# Substitutions in a minibinder against a Rap1a immunity protein

The target is a Rap1a immunity protein domain-containing protein from Bosea sp. OK403.

Target sequence: MRGFGFLIGSALLLASPAVRAAELKAGPLFVICSATNERIASNCQAFTEGFVLGLAGAGAICPPPDAYKDVIKDLVRLPRAEIGDKTVAELLVPRLRVRYPCSGV

Starting minibinder: MSEASAREIDDAEILGGLAMLGNVVNGPDSSEESVREQVAGLAEMFSRRQLRRIRAALRAAFPEEDARRLERILREFLA

All structures and binding effects here are predicted by computation, and none is measured experimentally.

## Ile9Ser

What happens when Ile9, in the binder's first helix, becomes serine?

Result: Ile9Ser is predicted to be very harmful. Isoleucine rests against target Ala89 and Val93, whereas the serine design has no reliable placement on the target. A small hydroxyl side chain probably cannot cover this nonpolar patch. The starting design remains the running best.

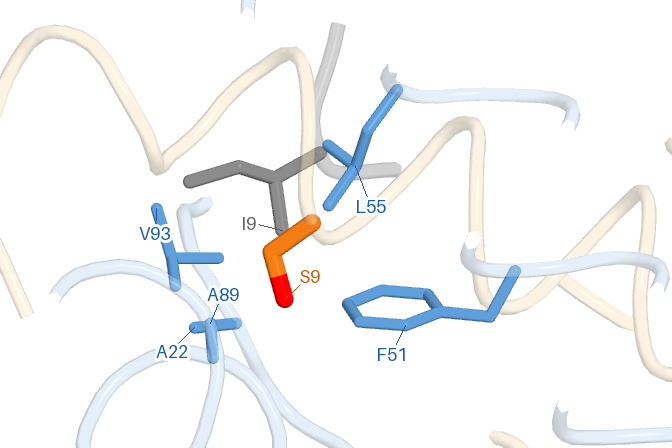
Ile9Ser laid onto the earlier pose near target Ala89 and Val93, with the old side chain gray, the new one orange and target residues blue. Throughout, dashed lines are the polar contacts of just the one model drawn; the description keeps to bonds found in a majority of the models.

## Glu13Asp

One turn along the helix, does shortening Glu13 to aspartate matter?

Result: Affinity is expected to fall sharply. Glu13 lies against target Phe51, and with aspartate no convincing complex emerges. The charge is unchanged, so the cause may be lost reach or aspartate's weaker preference for helices. Glu13 stays.

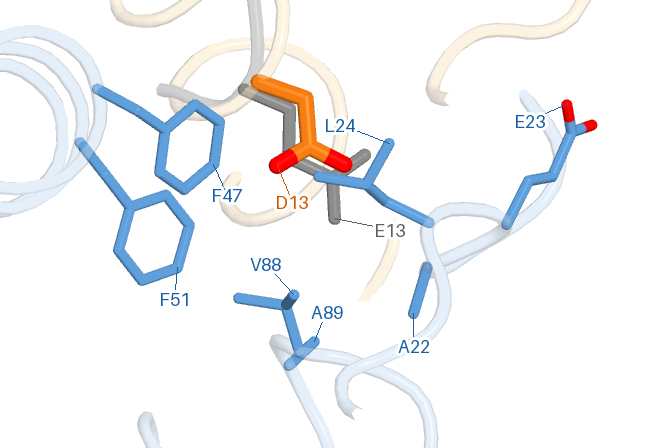
Glu13Asp laid onto the earlier pose, with target Leu24, Phe47 and Phe51 among the residues shown.

## Met1Val

What does valine do in place of the binder's first residue?

Result: Met1Val is expected to enhance affinity. Methionine has no lasting contact with the target, and valine only grazes target Arg97. The binder also shifts its position, but so faint a contact does not explain the gain. This design becomes the running best.

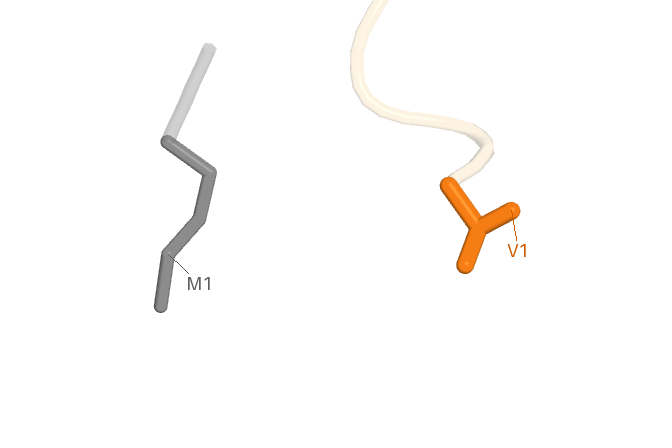
Met1Val, with the old binder laid onto the new pose and no target residue near enough to draw.

## Glu3Asp

In the same N-terminal loop, how does aspartate compare with Glu3?

Result: The substitution is predicted to be harmless, with no clear benefit. Glu3 only brushes target Arg97, while Asp3 settles against it and forms a salt bridge. An exposed ion pair may recover little more than it costs to displace the surrounding water. Glu3 is retained.

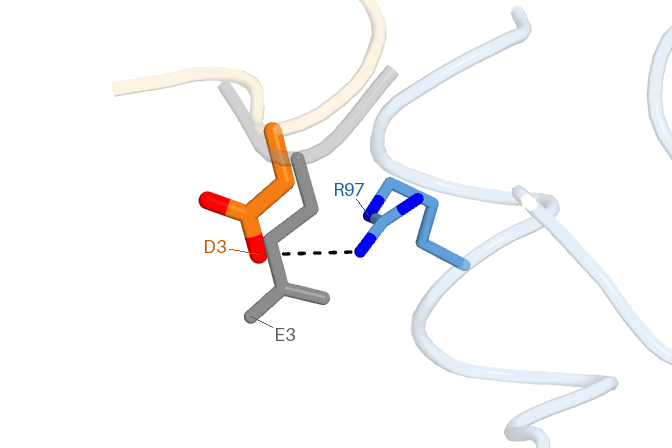
Glu3Asp beside target Arg97.

## Ala19Arg

Back in the first helix, what follows from replacing Ala19 with arginine?

Result: Ala19Arg is predicted to be helpful. Alanine touches only target Ala46. Arginine keeps that contact, extends over target Glu49 and Gly50, and makes a salt bridge with Glu49. Its long chain likely helps by covering more of the target helix while delivering a complementary charge. Arg19 joins Val1 in the running best.

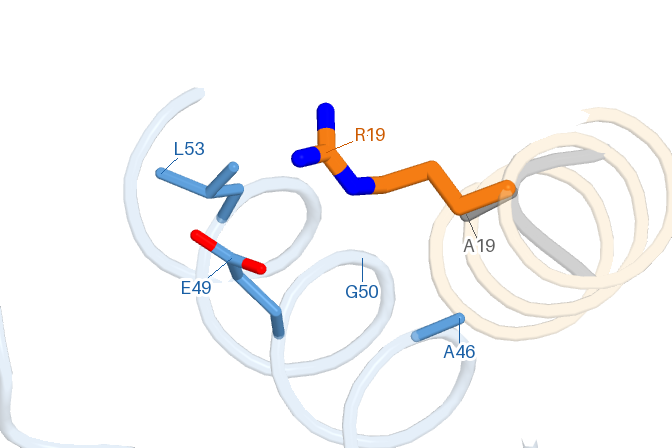
Ala19Arg with target Ala46, Glu49, Gly50 and Leu53.

## Phe46His

Phe46 sits in the loop after the binder's second helix. How does histidine fare there?

Result: A large reduction in affinity is expected. Phenylalanine nestles against target Leu24 and Phe47, but histidine holds no stable contact. The binder shifts, Glu13 loses target Leu24, and Arg49 loses target Arg20. The smaller, more polar ring seems a poor partner for this hydrophobic surface, and Phe46 stays.

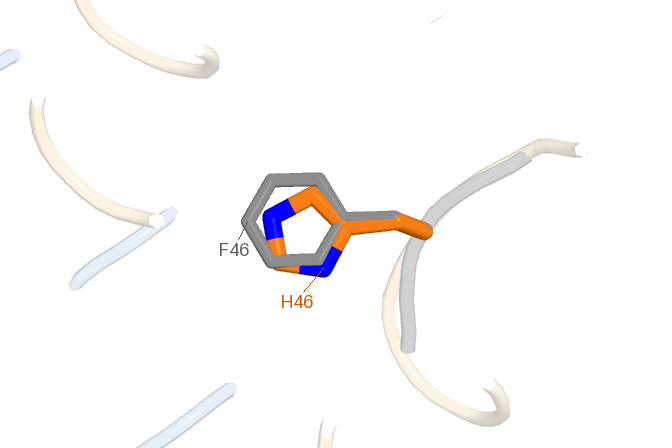
Phe46His, with the old binder laid onto the new pose and no target residue close enough to show.

## Arg49Trp

What about tryptophan in place of Arg49, in the binder's third helix?

Result: Arg49Trp is predicted to be strongly harmful. Both side chains lie against target Arg20. Elsewhere, binder Met45 loses target Leu29, while binder Glu3 gains contact with target Arg97. The bulky ring may disturb neighboring packing, though these changes do not readily account for so large a loss. Arg49 is kept.

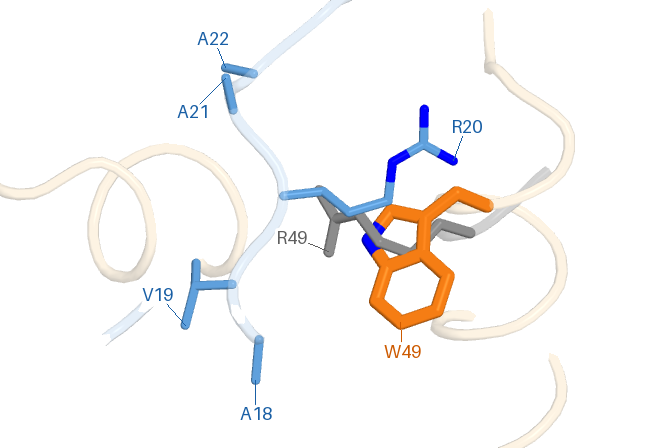
Arg49Trp beside target residues Ala18 through Ala22, including Arg20.

## Ala4Gly

How much does the methyl group of Ala4, in the N-terminal loop, matter?

Result: Removing it is expected to reduce affinity greatly. Alanine lightly touches target Ala60, Val93 and Arg97, and glycine keeps none of these contacts. Farther away, binder Gln38 loses its hydrogen bond to target Asn43, Met45 loses target Leu29, and Arg49 loses target Arg20. Glycine may both remove a small anchor and make the loop too flexible. The running best is unchanged.

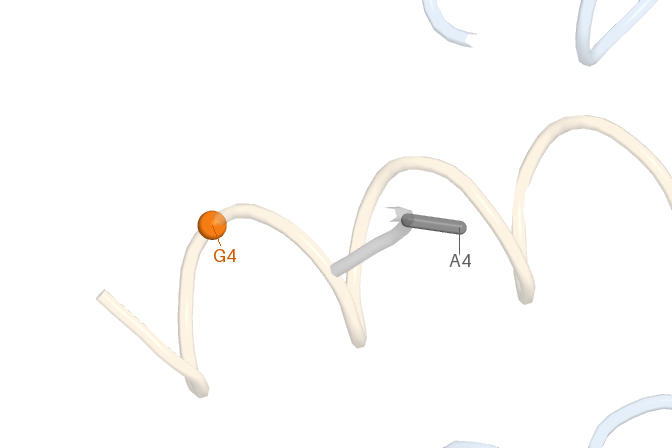
Ala4Gly, with the old binder laid onto the new pose and no target residue within drawing range.

## Ala4Pro+Ser47Pro+Glu71Arg

What comes of putting prolines in two binder loops and reversing a charge in the fourth helix?

Result: Together, these substitutions are expected to enhance affinity. Where Ala4 makes only glancing contacts, Pro4 sits against target Leu55, Ala60, Val93 and Arg97. Ser47 touches target Ala22, and Pro47 adds target Glu23 and Leu24. Position 71 has no persistent target contact with either side chain. Binder Glu3 gains contact with target Arg97, while Ile9 loses target Ala89 and Arg49 loses target Arg20.

Proline offers a nonpolar ring and restricts the backbone, which plausibly suits both loops. Still, no substitution here is tested alone, so the credit belongs to the combination. All three enter the running best.

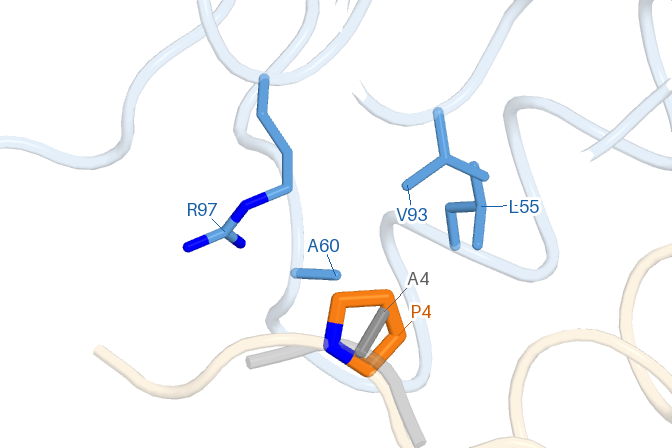
Ala4Pro with target Leu55, Ala60, Val93 and Arg97.

## Leu15Ser

What is the effect of serine at Leu15, in the first helix?

Result: Leu15Ser is predicted to be harmless. Leucine covers target Gly50 and Leu53. Serine gives up Leu53 but stays against Gly50 and hydrogen-bonds to its backbone. Binder Val1 gains contact with target Cys102, Asn23 stops packing against target Ser42 and Ala46, and Gln38 loses its hydrogen bond to target Asn43. The gains may offset the losses, and Leu15 remains in the running best.

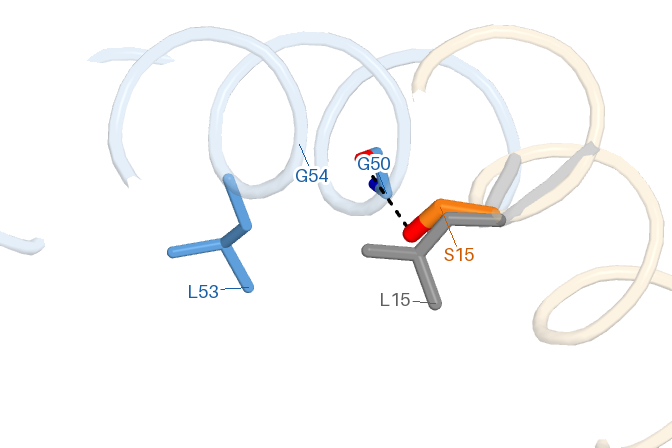
Leu15Ser with target Gly50, Leu53 and Gly54.

## Glu8Arg

Near the start of that helix, how does the design respond when Glu8 becomes arginine?

Result: The charge reversal is predicted to be very harmful. Glu8 leans on target Ala58, whereas arginine finds no lasting partner. The binder moves, Glu3 loses target Arg97, and Arg19 no longer packs against target Glu49. Arginine may be too large here, or its charge may be unfavorable near the helix's N-terminal end. It is not carried forward.

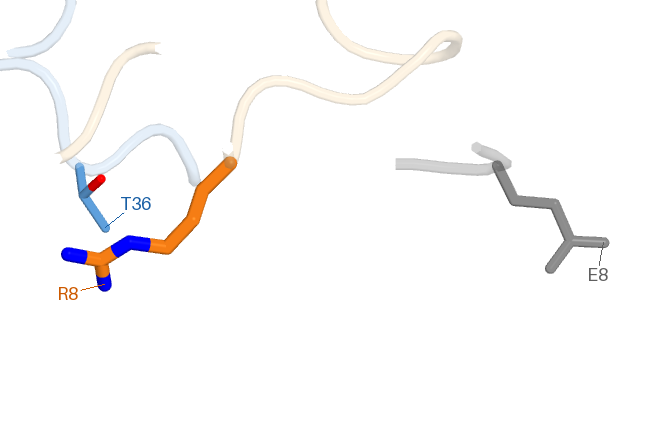
Glu8Arg, with the old binder laid onto the new pose and target Thr36 shown.

## Glu8Asp

And what does aspartate do at the same position?

Result: Glu8Asp is expected to leave affinity about the same. Aspartate preserves the contact with target Ala58. Both acids are tolerated and arginine is not, which suggests a preference for negative charge or modest size, without separating the two. Glu8 stays.

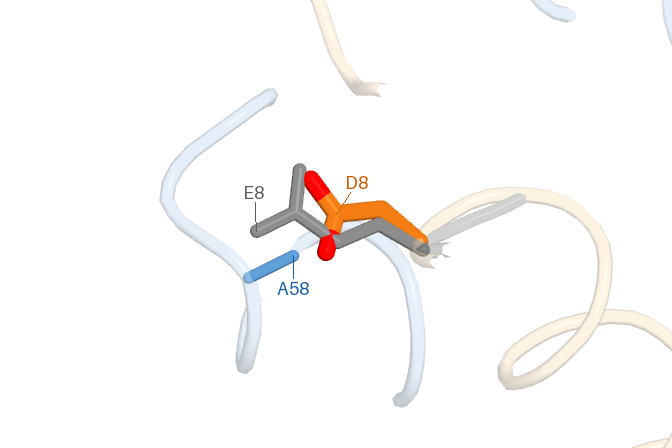
Glu8Asp beside target Ala58.

## Gln38Trp

In the binder's second helix, what happens if Gln38 becomes tryptophan?

Result: Affinity is expected to drop steeply. Glutamine lies against target Arg39 and hydrogen-bonds to target Asn43, while the tryptophan design cannot be placed with confidence. A large, rigid ring probably fits this polar site poorly. Losing the hydrogen bond is unlikely to be the whole reason, since the Leu15Ser design tolerates its absence. Gln38 is retained.

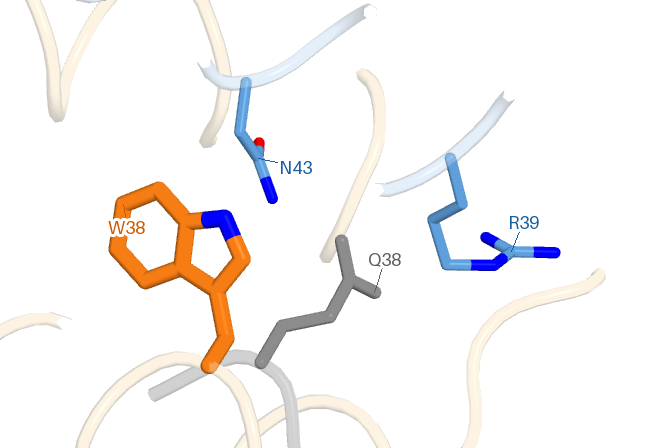
Gln38Trp laid onto the earlier pose, with target Arg39 and Asn43.

## Glu3Leu+Pro4Asp+Ala12Asn

How does the binder fare with two substitutions in its N-terminal loop and one in its first helix?

Result: This combination is predicted to be severely harmful, and it yields no dependable pose. In the running best, Glu3 meets target Arg97, Pro4 occupies the largely nonpolar patch around target Val93, and Ala12 fits against target Phe51, Gly54 and Leu55. Leucine removes a complementary charge, aspartate brings charge to a hydrophobic spot, and asparagine may crowd a close fit. This design cannot tell us which matters most, and none is adopted.

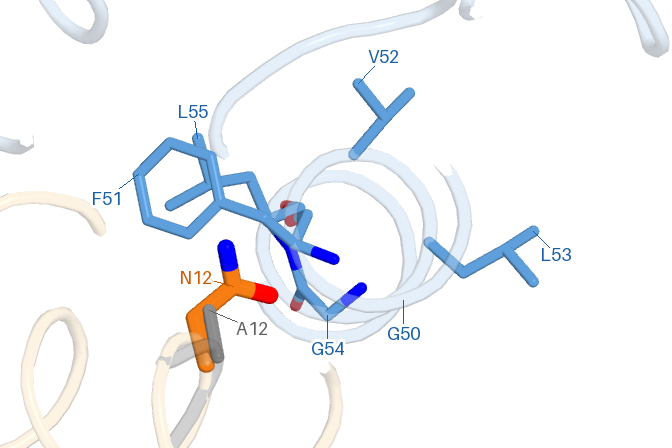
Ala12Asn laid onto the earlier pose, with target Gly50 through Leu55.

## Val1Met+Gln38Leu+Phe46Tyr

What if the first residue returns to methionine while positions 38 and 46 change too?

Result: These substitutions are expected to reduce affinity substantially, and again the binder has no trustworthy placement. Before the change, Val1 skims target Arg97, Cys102, Ser103 and Val105. Leucine cannot reproduce the hydrogen bond from Gln38 to target Asn43, and tyrosine adds a hydroxyl where Phe46 meets target Leu24 and Phe47. Any of the three could contribute, including the reversal of Met1Val. The running best stands.

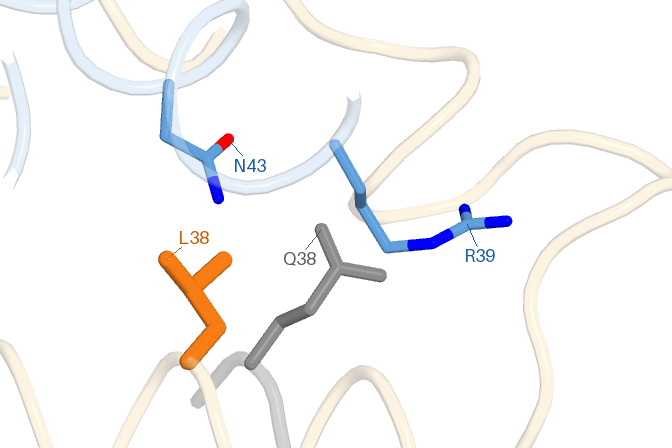
Gln38Leu laid onto the earlier pose, with target Arg39 and Asn43.

## Glu3Leu

What does Glu3Leu do on its own?

Result: Alone, it is predicted to be very harmful. Glu3 rests against target Arg97, and the leucine design has no credible bound arrangement. Given the earlier tolerance of aspartate, an acidic or at least polar residue seems to suit this position. Glu3Leu could also suffice to explain the loss with Glu3Leu+Pro4Asp+Ala12Asn, leaving the other two substitutions unjudged. Glu3 stays.

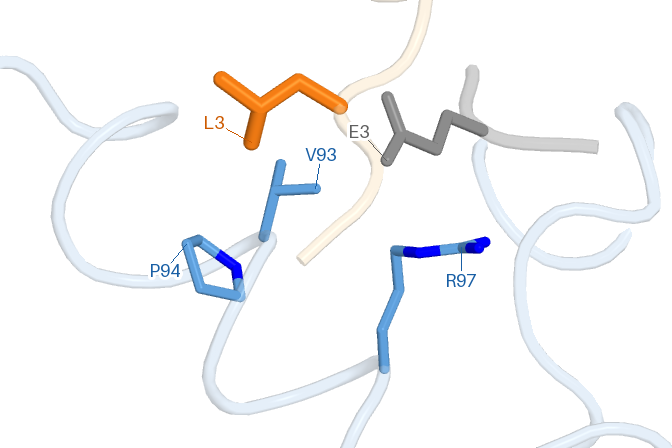
Glu3Leu laid onto the earlier pose, with target Val93, Pro94 and Arg97.

## Met20Ile

How does branched isoleucine compare with Met20 in the first helix?

Result: Met20Ile is predicted to be harmless. Methionine contacts target Asn43, Ala46 and Phe47. Isoleucine keeps Asn43 and Phe47 but loses Ala46, and binder Gln38 loses its hydrogen bond to target Asn43. Nonpolar cover over Phe47 may be what counts most. With no clear gain, Met20 is kept.

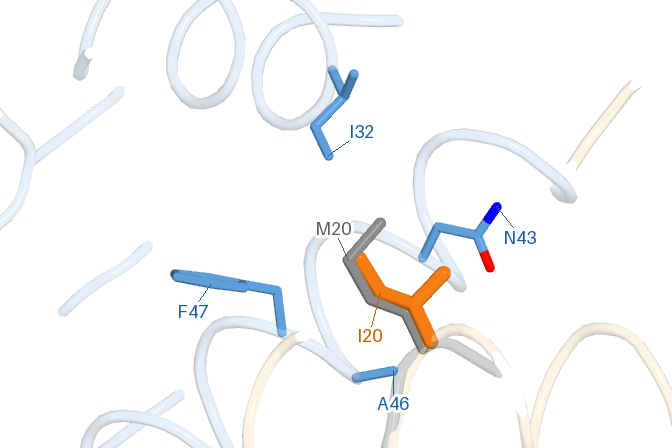
Met20Ile with target Ile32, Asn43, Ala46 and Phe47.

## The overall best design

The best design carries Met1Val+Ala4Pro+Ala19Arg+Ser47Pro+Glu71Arg. It is predicted to bind far better than the starting design, and its interface is modelled with confidence.

Final sequence: VSEPSAREIDDAEILGGLRMLGNVVNGPDSSEESVREQVAGLAEMFPRRQLRRIRAALRAAFPEEDARRLRRILREFLA

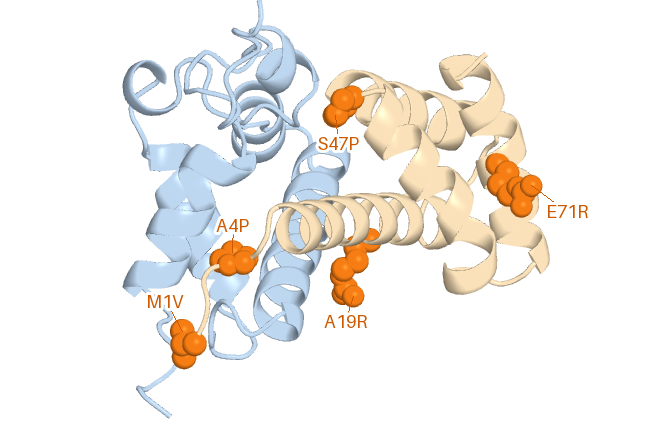
The whole final complex, with the target pale blue, the binder pale orange and the side chains that differ from the start as orange spheres.

## What this target wants from a binder

The predictions favor a binder helix laid along the target surface from Asn43 to Ala58. Binder Ile9 supplies nonpolar bulk against target Val93, Glu13 reaches target Leu24 and Phe51, and small Ala12 sits close to target Gly54, although it is never varied alone. Arginine at position 19 pairs with target Glu49. Position 20 accepts methionine or isoleucine, position 15 leucine or serine, and position 8 either acid.

Beyond that helix, the predictions favor phenylalanine at binder position 46 against target Leu24 and Phe47, and glutamine at position 38 beside target Arg39 and Asn43. At the N-terminus they favor valine at position 1 and an acid at position 3, near target Arg97. Prolines at positions 4 and 47 make broad contacts, but they are supported only as a set with Arg71.

The substitutions to avoid, on these predictions, are leucine at binder position 3, glycine at 4, arginine at 8, serine at 9, aspartate at 13, histidine at 46, and tryptophan at 38 or 49.